# Nanobody side chains at the β-sheet face of a thioesterase-like protein

An exposed β-sheet poses a mixed chemical problem: a binder must cover nonpolar side chains while replacing the water around neighboring hydroxyls, amides and charges. The site examined here, on a fluoroacetyl-CoA-specific thioesterase-like domain-containing protein from Chloroflexota, consisted mostly of threonine-rich strands bordered by loops. All structures and binding effects described here were computed, and none was measured.

Target sequence: MPEITTGLTATRHLVVEGAALYSPTGQSEHSVLSSPAMIMEMEQASVDAVRDQLSDGETTVGFHVDVKHIAPAPAGKQVVTTATLIEITGKKLKFQVDTHCGDVLVGTGFHRRAIIRL

Starting nanobody (VHH, 123 residues): EVQLVESGGGVVQPGGSLRLSCAASGFTFSNLAMYWYRQAAGIERELIAAINVGDETFYVDSVKGRFTISRDNSENTMYLQMNSLRAEDTGLYYCARPNVFPGSSIGDSPDIWGQGTLVTVSS

Structure prediction before any mutation:
Amino acid sequence: MPEITTGLTATRHLVVEGAALYSPTGQSEHSVLSSPAMIMEMEQASVDAVRDQLSDGETTVGFHVDVKHIAPAPAGKQVVTTATLIEITGKKLKFQVDTHCGDVLVGTGFHRRAIIRL
Amino acid sequence: EVQLVESGGGVVQPGGSLRLSCAASGFTFSNLAMYWYRQAAGIERELIAAINVGDETFYVDSVKGRFTISRDNSENTMYLQMNSLRAEDTGLYYCARPNVFPGSSIGDSPDIWGQGTLVTVSS
Repeated sequence: MPEITTGLTATRHLVVEGAALYSPTGQSEHSVLSSPAMIMEMEQASVDAVRDQLSDGETTVGFHVDVKHIAPAPAGKQVVTTATLIEITGKKLKFQVDTHCGDVLVGTGFHRRAIIRL
Repeated sequence: EVQLVESGGGVVQPGGSLRLSCAASGFTFSNLAMYWYRQAAGIERELIAAINVGDETFYVDSVKGRFTISRDNSENTMYLQMNSLRAEDTGLYYCARPNVFPGSSIGDSPDIWGQGTLVTVSS
């Protein structure tokens, strides 16, 4: 089994549409990426980053989200979310998580997950 | 075109110091987390230091207190100051950025790497 090491990373892509939308004005032309959809991408990227290094019977569970949603990503655009494993303390994993729309930083922060046995 | 170019590697005695540079071109440097990885012979690259958009820094235990990551956004350059070098610090040092391009494959390692700069710590 490959070892879980700092620097493991994954990237996810999402087109801002459907359930990912939020309109702050109620008008569709003002729809943007919702904070919950951004955070879901950040969580899933963190899961993806370590999936191949988990042993049989292991998974991770999230226990901390500390992120800022700092710029809009308009409907129809693609956002790119990355997670990078920056700290390991026993079974606890800390990820740097970021979401971009082109050159614009849409959101940034940390997500923490714990390895558990099923 | 997006490029990262590392420099500053060399041969140094134990206890010595080196300063690595990572020059970036073709992208907005200041809005990305940036990373230093190290690869010793026969093992996978490992992250050793990171700096995020808010300039918070992170280090693995083996380099904490000895290495300092920093960046100069006006020069589009990141640095790794390495002090108190040890034989186990020998390896190829890469700077890296996360893959933020649309259409890139899920699950890739950072897809933008430099060529690496070799650090040899020997007596």

Residues are numbered sequentially along each chain, not by an antibody scheme. Each candidate was made from, and compared with, the best design at that point, called the parent.

In the starting model, the binder's CDR1 lay against target H100 and D103, and CDR2 covered target I86, Q96, L105 and F110. CDR3 reached target T9, H13, T82 and H100, while framework residues Y37, L47 and V60 met the target around T6 and G7.

## Contacts across the sheet

F58N left the nanobody a much weaker predicted binder. In the parent, F58 of CDR2 rested on target I86 and F110, whereas the candidate could not be placed reliably on the target. A small polar amide was presumably a poor substitute for the ring in this parent.

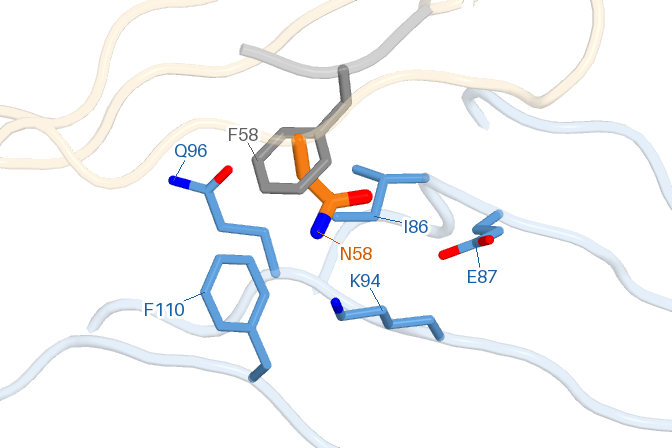
F58N is shown with the old side chain in gray, the new one in orange, and target I86, E87, K94, Q96 and F110 in blue. Only one of the repeated predictions is pictured each time, with dashes for its possible hydrogen bonds; only those that persist from model to model count as bonds in the text.

The next candidate carried L32A/S104T, and its predicted affinity was sharply lowered. Binder L32 had leaned on target H100, and the backbone of binder S104 had hydrogen-bonded to target H13. No dependable complex emerged. Trimming the leucine may have removed useful packing, but its effect could not be separated from that of the added threonine methyl.

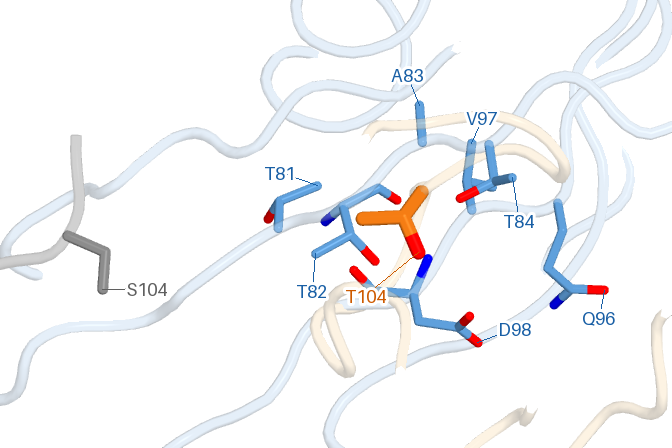
S104T is shown with the candidate laid onto the parent's pose, near target T82, T84, Q96 and D98.

When Y35A/P98H was put into the binder, computed affinity fell steeply. Binder Y35 had both packed against and hydrogen-bonded to target T84, and binder P98 had sat on target T82. Alanine lacks the ring and hydroxyl, and histidine is bulkier than proline and restrains the backbone less. Either change could have been responsible, and the candidate's binding geometry remained unresolved.

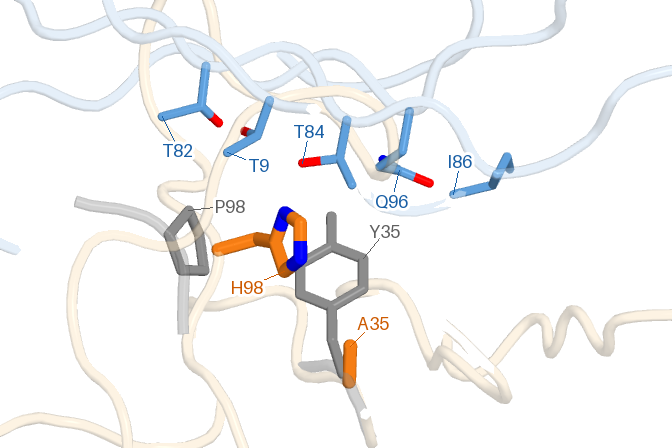
Y35A/P98H is overlaid on the parent's pose, with target T9, T82, T84, I86 and Q96.

V53L/V100T was predicted to strongly disfavor complex formation. Binder V53 had contacted target L105, and binder V100 had contacted target H100; the candidate had no trustworthy placement. Leucine changes reach and branching, while threonine keeps valine's shape but swaps a methyl for a hydroxyl, so the cost could have come from fit, polarity or both.

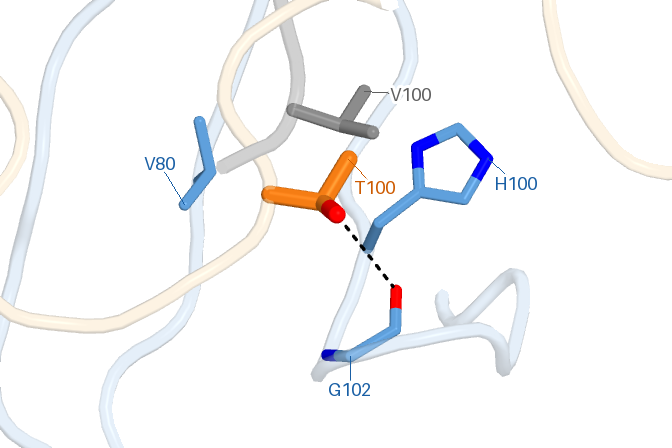
V100T is shown with target V80, H100 and G102.

V53M alone made the nanobody a far weaker binder in the model, again without a well-defined complex. Methionine is also hydrophobic, which suggested that the contact with target L105 depended on valine's compact, β-branched shape. The earlier result with leucine was consistent with that reading.

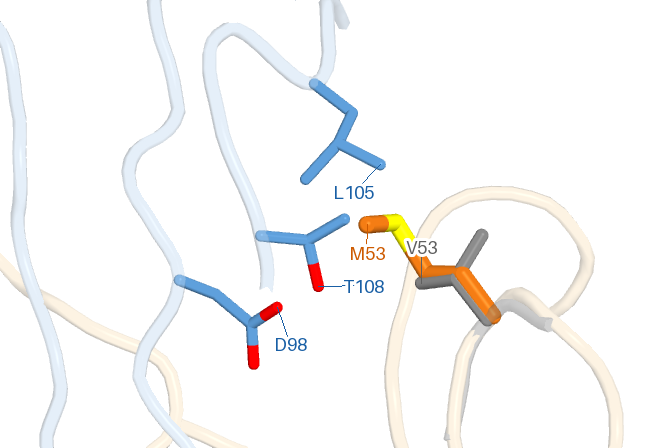
V53M is laid onto the parent's pose beside target D98, L105 and T108.

## CDR1 and CDR2 around the target's hairpin

With L32F, predicted affinity was greatly raised relative to the parent. Leucine had reached only target H100, whereas phenylalanine lay against both H100 and D103. Binder T28 also gained packing and hydrogen bonds with target D103, although binder V60 lost contact with target T6. The broader ring probably helped seat CDR1 against this turn. L32F was carried forward.

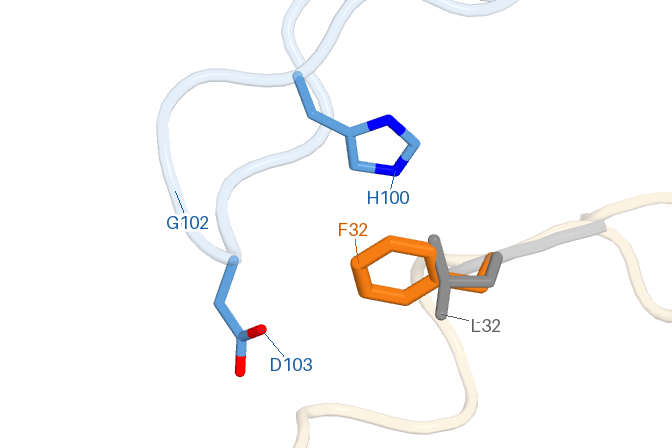
L32F is shown with target H100, G102 and D103.

When G54D was introduced into this new parent, modelled affinity dropped sharply. Binder G54 had made no persistent target contact, and the aspartate candidate could not be positioned with confidence, so the contacts did not explain the loss.

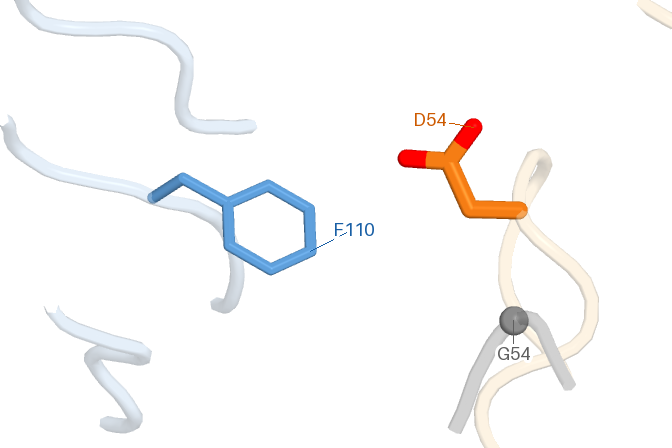
G54D is shown with target F110.

N52M/N99Q was expected to disfavor complex formation by a wide margin. Binder N52 had packed against and hydrogen-bonded to target Q96, while binder N99 had only grazed target T11, V80 and T82. Methionine cannot reproduce an amide's hydrogen bonding, which offered a plausible cause. However, no reliable complex was obtained, and a cost from lengthening residue 99 could not be excluded.

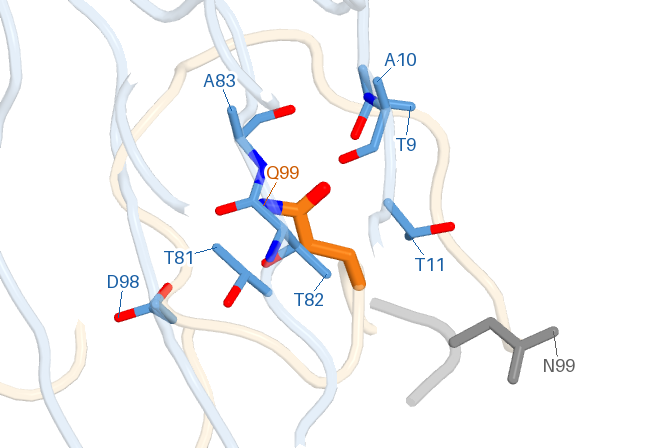
N99Q is superimposed on the parent's pose, near target T9, T11, T82 and D98.

F32T left a much weaker predicted binder. The phenylalanine had covered target H100 and D103, but threonine held no lasting contact, and binder T28 no longer packed against target D103. Together with the leucine and alanine variants, this suggested that position 32 needed a large nonpolar surface to reach the turn.

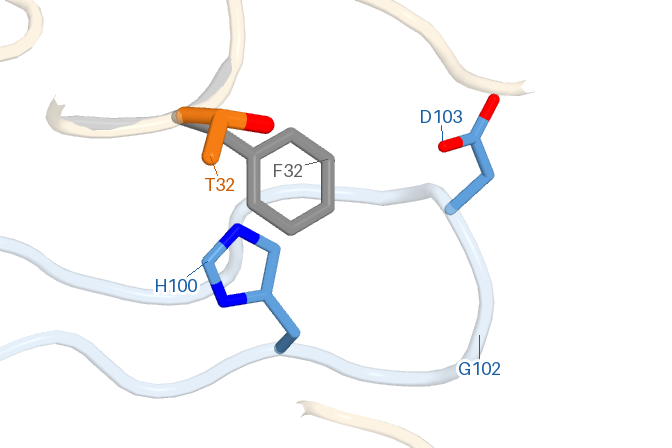
F32T is shown with target H100, G102 and D103.

## Flanks and center of the sheet

For F58N/P110A, predicted affinity was raised relative to the parent. Binder N58 kept the contact with target I86, gave up target F110 and formed a hydrogen bond to target E87. Binder A110 lost the proline's packing on target T9. Elsewhere, binder A33 met target Q96, and the backbone of binder L47 gained hydrogen bonding to target T6.

F58N alone had been strongly unfavorable in the starting design, so its effect apparently depended on context, whether P110A, the inherited F32 or both. Both new changes were retained.

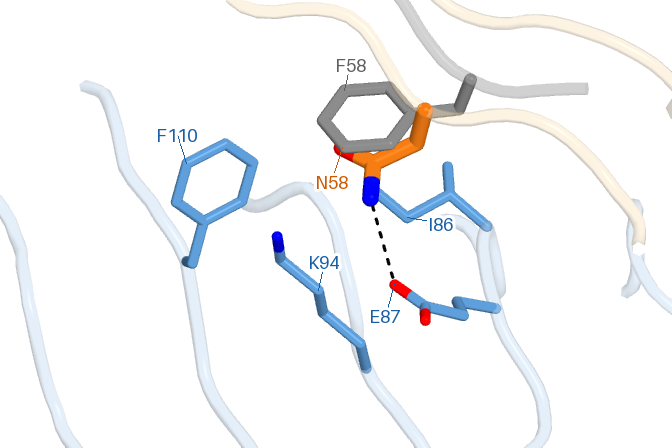
F58N is shown with target I86, E87, K94 and F110.

When Y35T/V100F was added, computed affinity fell markedly. Binder T35 lost the tyrosine's contact with target T84. Binder F100 still touched target V80 but no longer target H100, whereas valine had touched both. Threonine may have been too short, or phenylalanine too bulky to fit as valine had; the pair did not distinguish these possibilities.

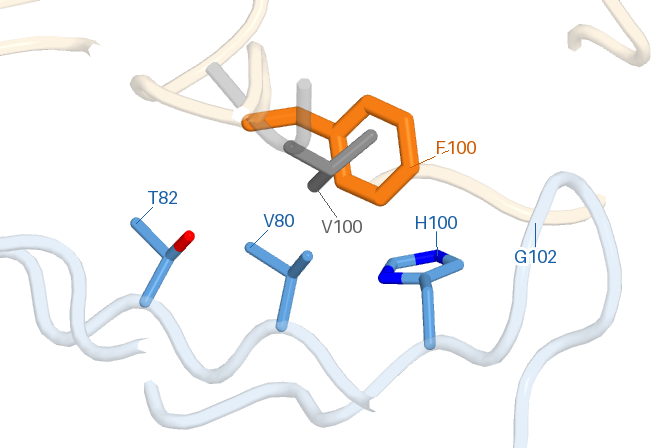
V100F is shown with target V80, T82, H100 and G102.

N31F was predicted to weigh heavily against complex formation. Binder N31 had hydrogen-bonded through its side chain to the backbone of target D103 and through its own backbone to target H100, while resting on target L105. The candidate gave no credible bound arrangement. A phenyl ring cannot supply the side-chain hydrogen bond and may also have crowded the turn.

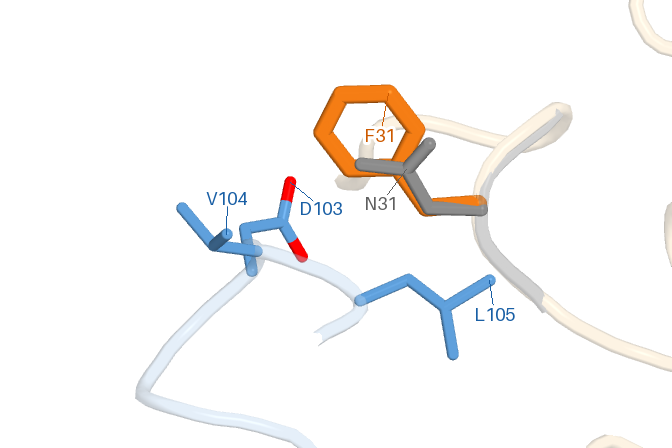
N31F is laid onto the parent's pose beside target D103, V104 and L105.

## CDR3 and the polar surfaces of the site

I106Y/D108Y left the nanobody about as good a predicted binder as the parent. Binder I106 and D108 had only brushed target T11 and T9, respectively. Binder Y106 lay against target D48 and R51 and hydrogen-bonded to the arginine, binder Y108 met target G7, and binder G107 paired backbone to backbone with target T9. The added contacts brought no clear benefit, perhaps because desolvating and ordering the loop offset them. Neither change was kept.

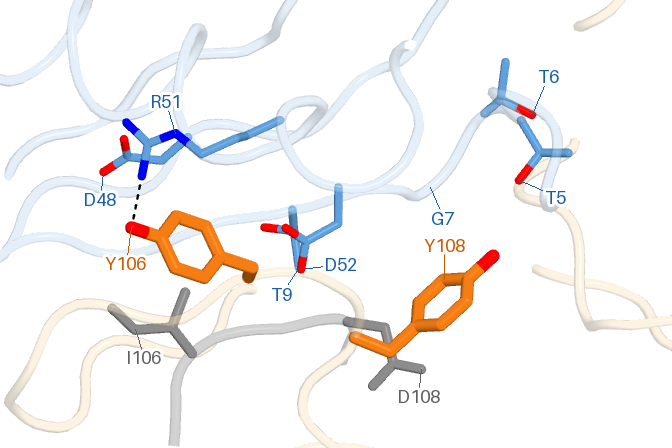
I106Y/D108Y is shown with the parent laid onto the candidate's pose, near target G7, T9, D48 and R51.

In the candidate carrying G54D/F101T, modelled affinity was raised. Where glycine had made no regular contact, binder D54 formed a salt bridge with target K68. Binder T101 lost the backbone hydrogen bond that F101 had made to target H13 and only skimmed target H13 and V80, while the backbone of binder G103 gained a hydrogen bond to target Q78.

The salt bridge could have contributed, but G54D alone had fared far worse in an earlier parent. Aspartate therefore seemed to need F101T or the intervening F58N/P110A. The pair was carried forward.

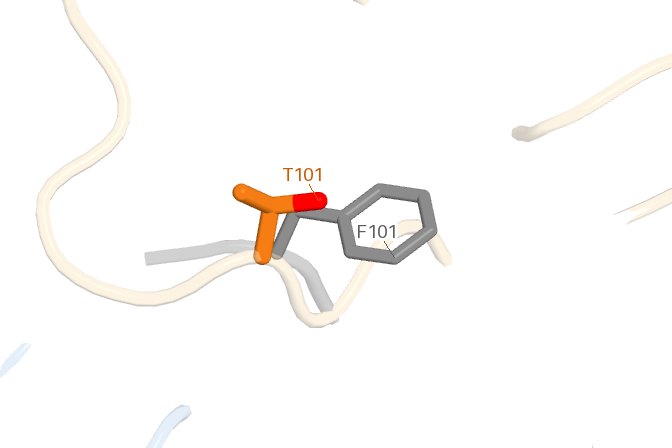
F101T is shown with no target residue close enough to be drawn.

When D111Y was put into the binder, predicted affinity rose. The aspartate had made only glancing contact with target T9, whereas the tyrosine packed against it and hydrogen-bonded to target T9 and T84. A ring tipped with a hydroxyl plausibly suited these threonines, which offer both methyl and hydroxyl groups.

Binder P102 also settled against target H13 and Q78, and binder S105 formed a main-chain hydrogen bond with target T11. In exchange, binder T28 and A33 lost their packing on target D103 and Q96, respectively, and binder L47 lost its backbone pairing with target T6. D111Y was retained.

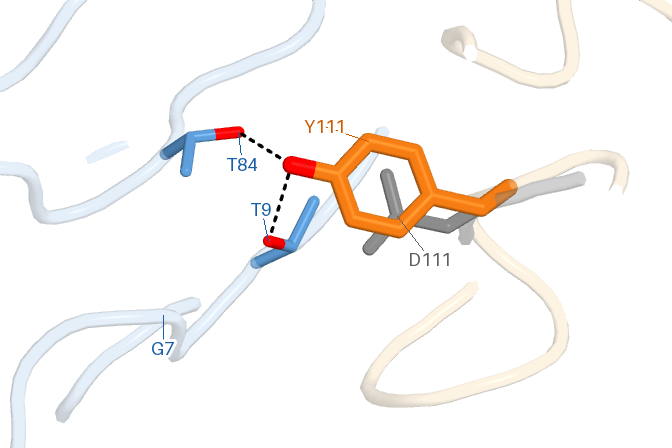
D111Y is shown with target G7, T9 and T84.

A33S was predicted to leave complex formation essentially unaffected. Binder A33 had been at the edge of contact with target Q96 and D98, and serine added a hydrogen bond to D98. That bond may simply have replaced comparable interactions with water. The parent was kept.

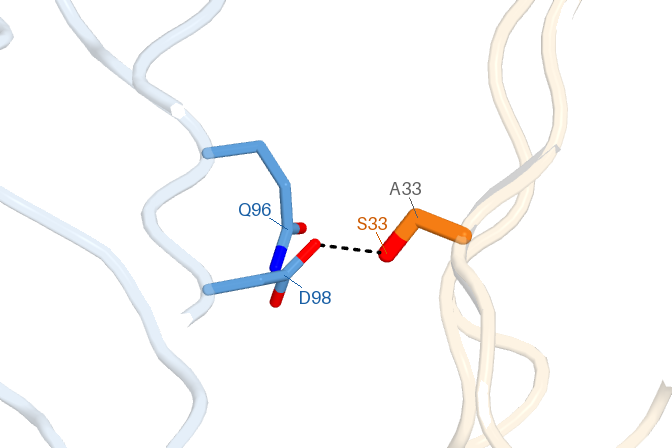
A33S is shown with target Q96 and D98.

## The assembled interface

The best design overall carried L32F/G54D/F58N/F101T/P110A/D111Y. It was predicted to bind far better than the starting nanobody, and its interface was modelled with confidence.

Final sequence: EVQLVESGGGVVQPGGSLRLSCAASGFTFSNFAMYWYRQAAGIERELIAAINVDDETNYVDSVKGRFTISRDNSENTMYLQMNSLRAEDTGLYYCARPNVTPGSSIGDSAYIWGQGTLVTVSS

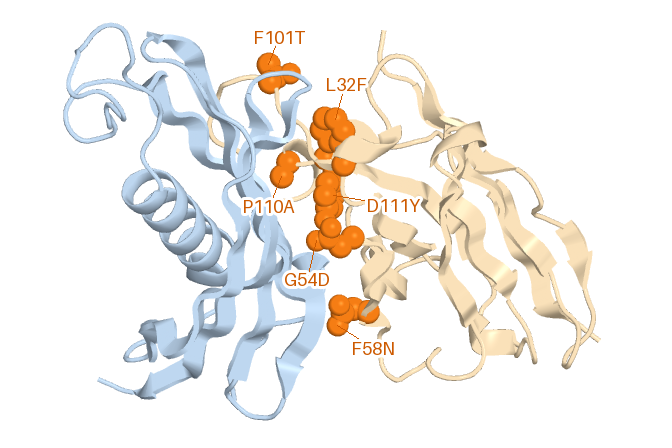
The whole final complex is shown with the target in pale blue, the binder in pale orange, and side chains that differ from the start as orange spheres.

At the target's H100–D103 turn, the predictions favored an aromatic ring at binder position 32 beside a hydrogen-bonding asparagine at 31. They also favored a compact valine at binder position 53 against target L105 and T108, and a tyrosine at binder position 111 spanning target T9 and T84. The CDR3 backbone completed this surface by pairing with target T9 and T11.

Evidence from paired changes supported keeping binder Y35 on target T84, N52 on target Q96, P98 on target T82, and V100 against target V80 and H100. Binder D54, facing target K68, and N58, on target I86, were favored only in combinations that included T101 and A110, respectively.

The predictions argued against small side chains at binder position 32, longer ones at 53 and a phenyl ring at 31. Extra contacts from tyrosines at 106 and 108, or from serine at 33, brought no clear gain in expected affinity.